Minibinder edits against an archaeal Lrp/AsnC family regulator

The target was an Lrp/AsnC family transcriptional regulator from Archaea.

Target sequence: MSADSSPAGRSYVLVEVEPGKEEYVIPQLRKMPNVTMVDFVHGDYDVVCVLEGPVRDVDRTVIEIRRIPYIRRTVTLTAFKARLK

Starting minibinder sequence: MRERLLEIAREFVDDAVEGRIPADSEEEIAAYYAMLAKFIRRLVEEGEVTKEEAREMLRRLRRRARRSGPDEEEAYRRFEREVRRFLS

Structure prediction before any mutation:
């Protein structure tokens, strides 16, 4: 598997936020380039961001999200499109 | 908008069922199932997917979980219990 087989697409960034800091963090997430949705989730993470655009731009935004204060951790899932085996 | 959210939800679930969303670490597996639970529920609530279609999605997702090992299989069982409670 290689990065070259992944088309430009969509990544899902799940974010754990320090309790009580969501009202600061969520507006910051909505301002990030390539973010098309921010919503709540349940479980081990608090928020999900959907990022869309060229892979380079999405990857850059993921790095910048990790720099927002009060974010404890993130995990990113990326959907791979269009692959015949 | 809400239309966009439903498109995203459908595409995530379709990609997951087809095995196009890799999740290997413990953290990725947890995120993967949290997203599946959120989106399947939303699709059923909005009438985009019937409850029977959601049950078929669960059967296909279980197949992937069984091939991935005990940690993912356990995460799948918790996820399945949550979704089936909603579908009952």
């Amino acid at each position: 598997m290689s990065a070259d087989s992944s088309p430009a697409g969509r990544s899902y960034v799940l974010v754990e936020v320090e309790p009580g800091k969501e009202e600061y963090v969520i507006p910051q997430l909505r301002k990030m380039p390539n973010v098309t949705m921010v919503d709540f989730v349940h479980g081990d993470y608090d928020v999900v961001c959907v990022l869309e655009g060229p892979v380079r731009d999405v990857d850059r935004t993921v790095i910048e999200i990790r720099r927002i204060p009060y974010i404890r951790r993130t995990v990113t899932l990326t959907a791979f499109k269009a692959r015949l085996k | 908008m809400r239309e966009r959210l439903l498109e995203i939800a459908r595409e995530f679930v379709d990609d997951a069922v087809e095995g196009r969303i890799p999740a290997d670490s413990e953290e990725e597996i947890a995120a993967y199932y949290a997203m599946l639970a959120k989106f399947i529920r939303r699709l059923v609530e909005e009438g985009e997917v019937t409850k029977e279609e959601a049950r078929e999605m669960l059967r296909r997702l279980r197949r992937r979980a069984r091939r991935s090992g005990p940690d993912e299989e356990e995460a799948y069982r918790r996820f399945e219990r949550e979704v089936r409670r909603f579908l009952s």

All structures and binding effects described here were predicted by computation, and none was measured.

Predicted binding for the variant with R4→K, D15→W and E28→V was far weaker than for the starting design, which served as the first template. The original residues had formed salt bridges (R4 with target E52, D15 with target K81) and rested against target V75 and L77 (E28). The variant could not be placed reliably on the target, so the loss could not be traced to any one edit.

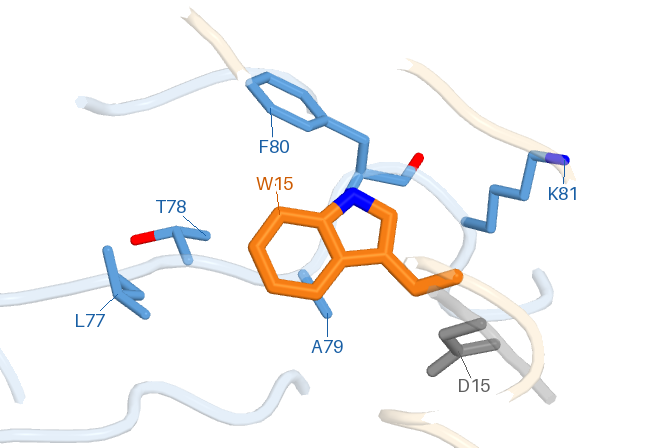
Binder edit D15→W, with the old side chain in gray, the new one in orange and target residues L77 to K81 in blue. Only one of the repeated predictions is pictured each time, with dashes for its possible hydrogen bonds; the text counts only contacts that most of the models share.

With L5→I, modelled binding stayed about the same, and the template was kept. Leucine in the binder's first helix had touched target M37. Isoleucine, similarly sized and hydrophobic, kept that contact and also reached target D39.

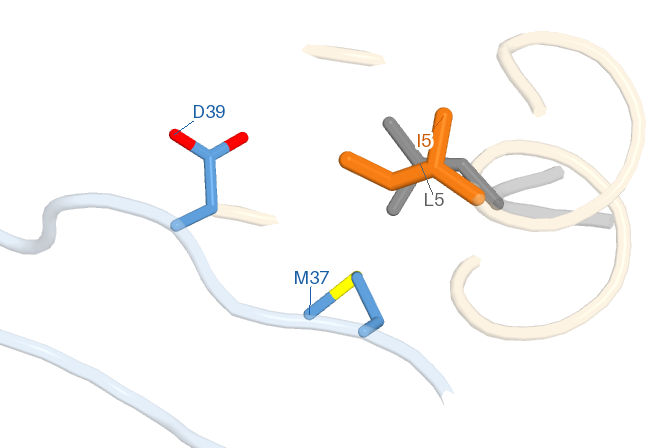
L5→I beside target M37 and D39.

Together, R4→H, F12→L and R20→M were expected to lower affinity sharply. In the template, R4 had paired with target E52, F12 had lain against target Y12 and L77, and loop residue R20 had met target F80. Removing an aromatic ring and two positive charges may have been too much, but no dependable pose emerged to show which mattered.

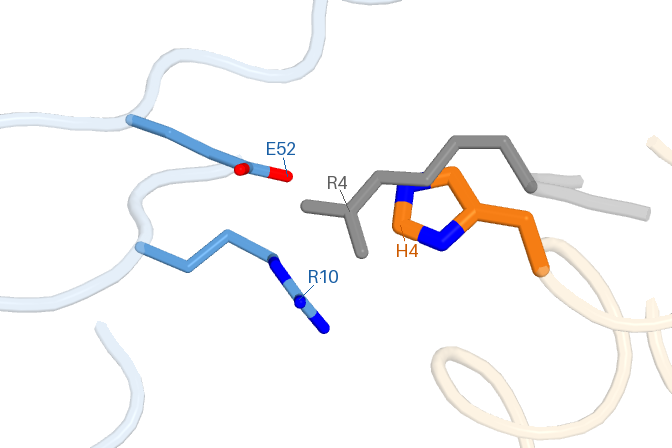
R4→H near target R10 and E52, with the variant overlaid on the template's pose.

By the model's reckoning, the variant with E7→R, E28→Q and R64→H was a far stronger binder, and it became the template. R7 reached target M37, where glutamate had made no lasting contact. Q28, in the second helix, stayed against target L77 and gained a hydrogen bond to the backbone of target T76, plausibly because an amide can donate one and a carboxylate cannot. Position 64 remained off the interface. The binder also shifted, bonding its L5 backbone to target D39 and bringing I8 onto target V48. No single edit could be credited.

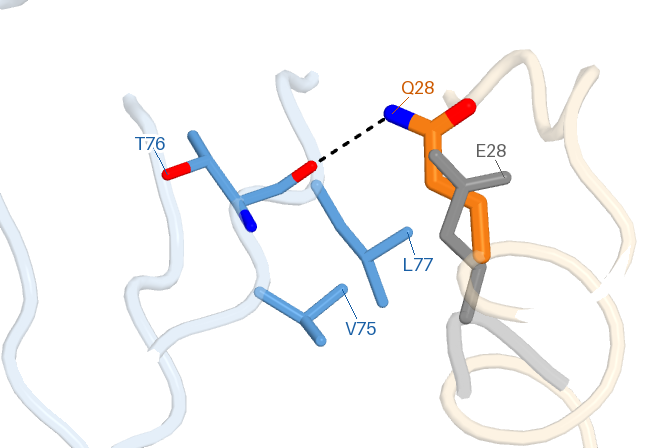
E28→Q beside target V75, T76 and L77.

The combination of I21→N, P22→S and E27→M fell far short of the template in predicted binding. In the binder's loop, I21 had covered target L77 and A79, and P22 had sat on target F80. Nearby, E27 had formed a salt bridge with target R73. Making the loop polar and removing the acid probably undermined these contacts, though the variant's placement was too uncertain to tell.

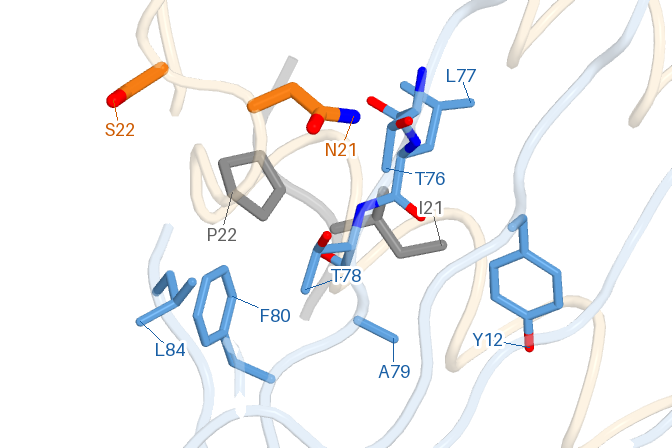
I21→N and P22→S near target L77, A79 and F80, with the variant overlaid on the template's pose.

Computed binding strength with I8→L, F12→W and M35→I was much lower than for the template. L8 lost target V48 but kept its other partners. W12 still lay on target Y12 and L77, without the backbone hydrogen bond to Y12, and I35 still met target L14 and V41. The binder moved and L5 lost its bond to target D39, suggesting that side-chain shape mattered here as well as hydrophobicity.

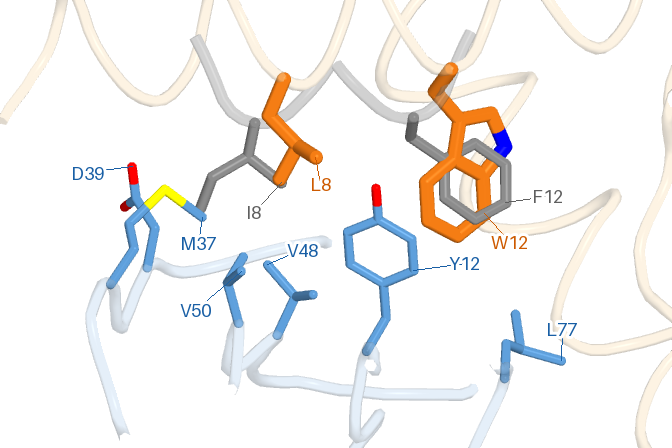
I8→L and F12→W among target Y12, M37, V48, V50 and L77.

When L5→I was made on the current template, predicted binding deteriorated greatly. Leucine had lain against target D39 and bonded to it through the backbone, whereas isoleucine met target M37 in a shifted pose. The same edit had been neutral in the starting design, so the β-branched side chain may have been a poor fit only for the newer arrangement.

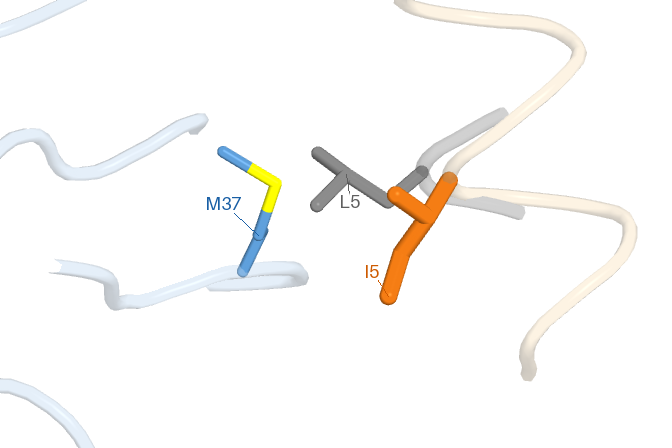
L5→I beside target M37, with the template overlaid on the variant's pose.

R78→E in the binder was expected to cut affinity severely. Neither residue at this fourth-helix position made steady contact with the target, so direct contacts did not explain the result. The charge reversal nevertheless came with a shifted pose in which L5 again lost its bond to target D39.

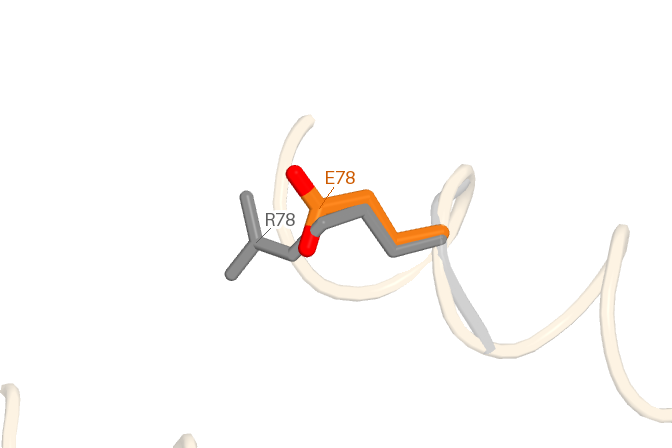
R78→E, with the template overlaid on the variant's pose and no target residue near enough to draw.

The model rated the variant with I8→L, R20→I and A34→N a much weaker binder. L8 lost contact with target Y12. I20 stayed against target F80 but lacked the hydrogen bonds R20 had made to that residue's backbone. Position 34 only grazed target D44, before and after. The bond from L5 to target D39 also went, so looser anchoring of both helix and loop was a plausible cause.

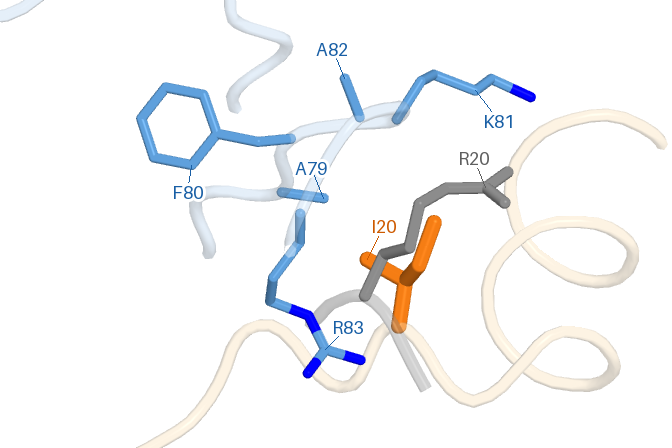
R20→I alongside target residues A79 to R83.

D15→S underperformed the template in predicted binding. Aspartate had formed a salt bridge with target R10, hydrogen-bonded to target Y12 and touched target A79. Serine merely brushed A79, probably being too short and lacking the charge to replace it. Farther along the helix, L5 also left target D39.

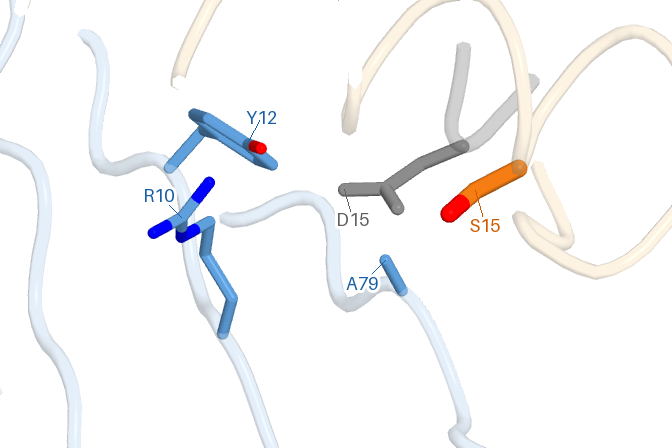
D15→S with target R10, Y12 and A79.

Predicted binding strength for the E11→L variant was higher than for the template, and the edit was carried forward. Glutamate had formed a salt bridge with target R10 but also sat near the negative charge of target E52. Leucine kept the packing against R10 and the backbone hydrogen bond to target Y12, and added side-chain contact with Y12. Extra nonpolar contact and relief from repulsion apparently outweighed the lost salt bridge.

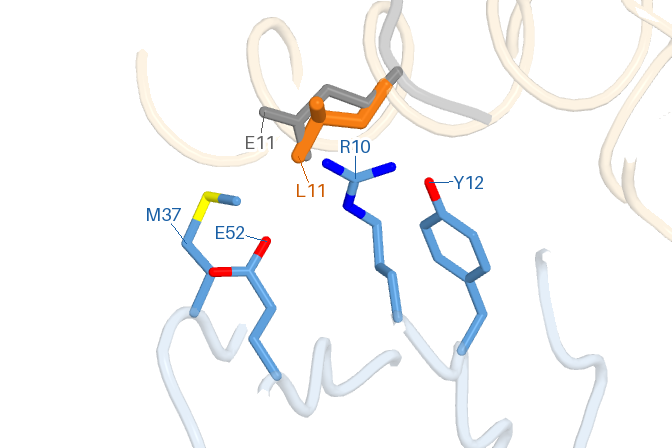
E11→L with target R10, Y12, M37 and E52.

With L11→D, R20→E and E27→S, modelled binding fell steeply. D11 restored a salt bridge with target R10 but gave up packing against target Y12. E20 kept the backbone bond to target F80 while trading its packing on target A79 and F80 for a salt bridge with target K81. S27 lost the pairing with target R73 and scarcely reached target V75. The new charge pairs seemingly could not make up for these losses.

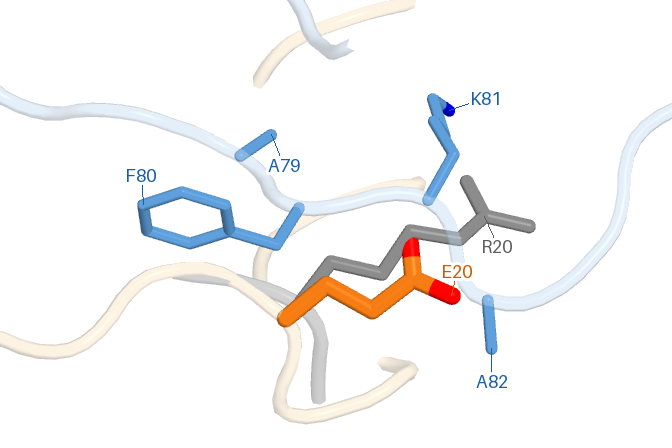
R20→E alongside target A79, F80, K81 and A82.

F12→M, I21→T and Q28→N were together expected to reduce affinity. M12 lost target L77, and T21 left target L77 and A79. The shorter N28 touched target V75 and L77 but no longer bonded to the backbone of target T76. The loop's backbone bond to target F80 and the E27 salt bridge disappeared too, leaving several possible causes.

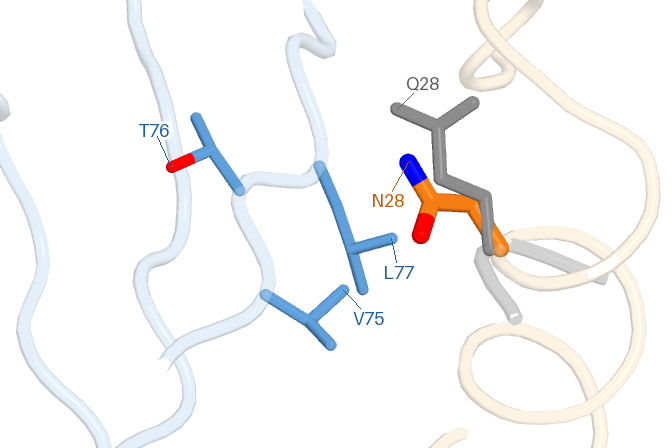
Q28→N beside target V75, T76 and L77.

According to the model, the variant with L11→Y, M35→R and K38→S bound far more weakly. L11 had rested on target R10 and Y12, M35 had covered target L14 and V41, and K38 had bonded to the backbone of target H42. Putting a charge on the nonpolar patch under M35 could have been costly, but there was no trustworthy pose to confirm it.

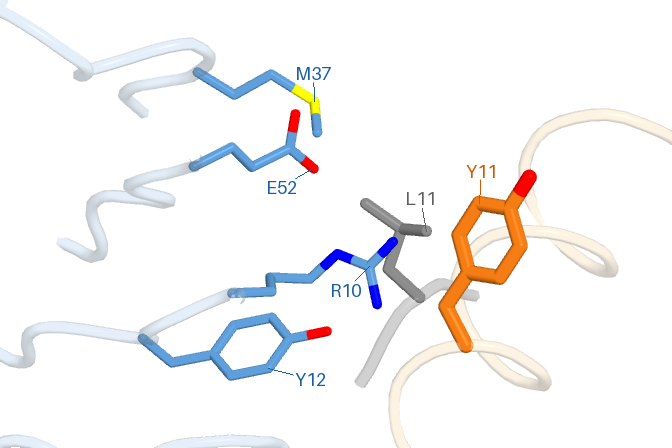
L11→Y near target R10, Y12, M37 and E52, with the variant overlaid on the template's pose.

R7→L roughly matched the template in predicted binding and was not adopted. Arginine had only skimmed target M37 in this template. Leucine made fuller contact with it to no evident benefit, suggesting that position 7 did not need a positive charge.

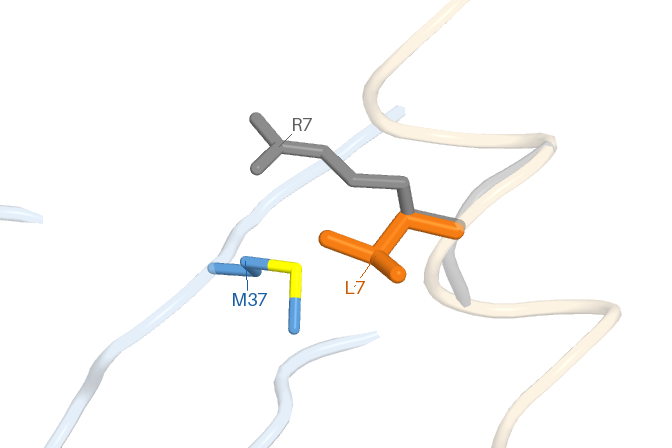
R7→L beside target M37.

Computed binding strength for the A31→L variant was lower than for the template. Alanine in the second helix had fitted against target Y45 and V75. Leucine kept V75 and reached target L14 and L77 but lost Y45, so the site appeared to suit a small side chain better.

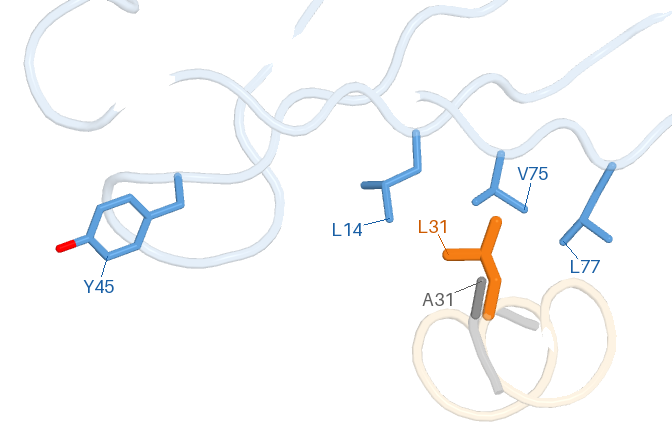
A31→L among target L14, Y45, V75 and L77.

The best design overall carried E7→R, E11→L, E28→Q and R64→H. It was predicted to bind far better than the starting design, with a confidently modelled interface.

Final sequence: MRERLLRIARLFVDDAVEGRIPADSEEQIAAYYAMLAKFIRRLVEEGEVTKEEAREMLRRLRRHARRSGPDEEEAYRRFEREVRRFLS

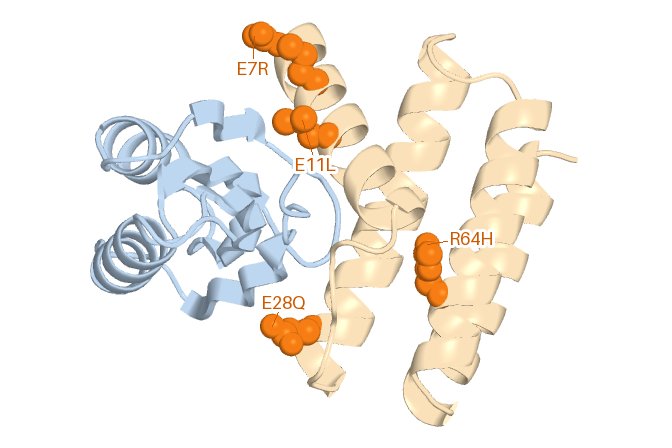
The final complex, with the target in pale blue, the binder in pale orange and side chains that differ from the start as orange spheres.

Overall, the predictions favored a binder that laid two helices and their connecting loop across the target's largely nonpolar strands. On the first helix, this meant I8 against target M37, V48 and V50, leucine rather than an acid at position 11 beside target Y12, and F12 against target Y12 and L77. In the loop, it meant nonpolar I21 and P22 over target L77, A79 and F80. On the second helix, it meant a small A31 and a hydrophobic M35 over target L14 and V41. The favored polar links, binder residue first, were the L5 backbone to D39, D15 to R10 and Y12, R20 to the F80 backbone, E27 to R73, Q28 to the T76 backbone, and K38 to the H42 backbone.

Single edits supported the choices at binder positions 5, 11, 15 and 31, while the others rested on contacts and combined edits. The predictions argued against isoleucine at position 5 in the later pose, serine at 15, leucine at 31 and glutamate at 78, even though that last position lay off the interface. Less directly, they disfavored polar residues at 21 and 22, replacing I8, F12 or M35, and giving up nonpolar contact to gain a salt bridge.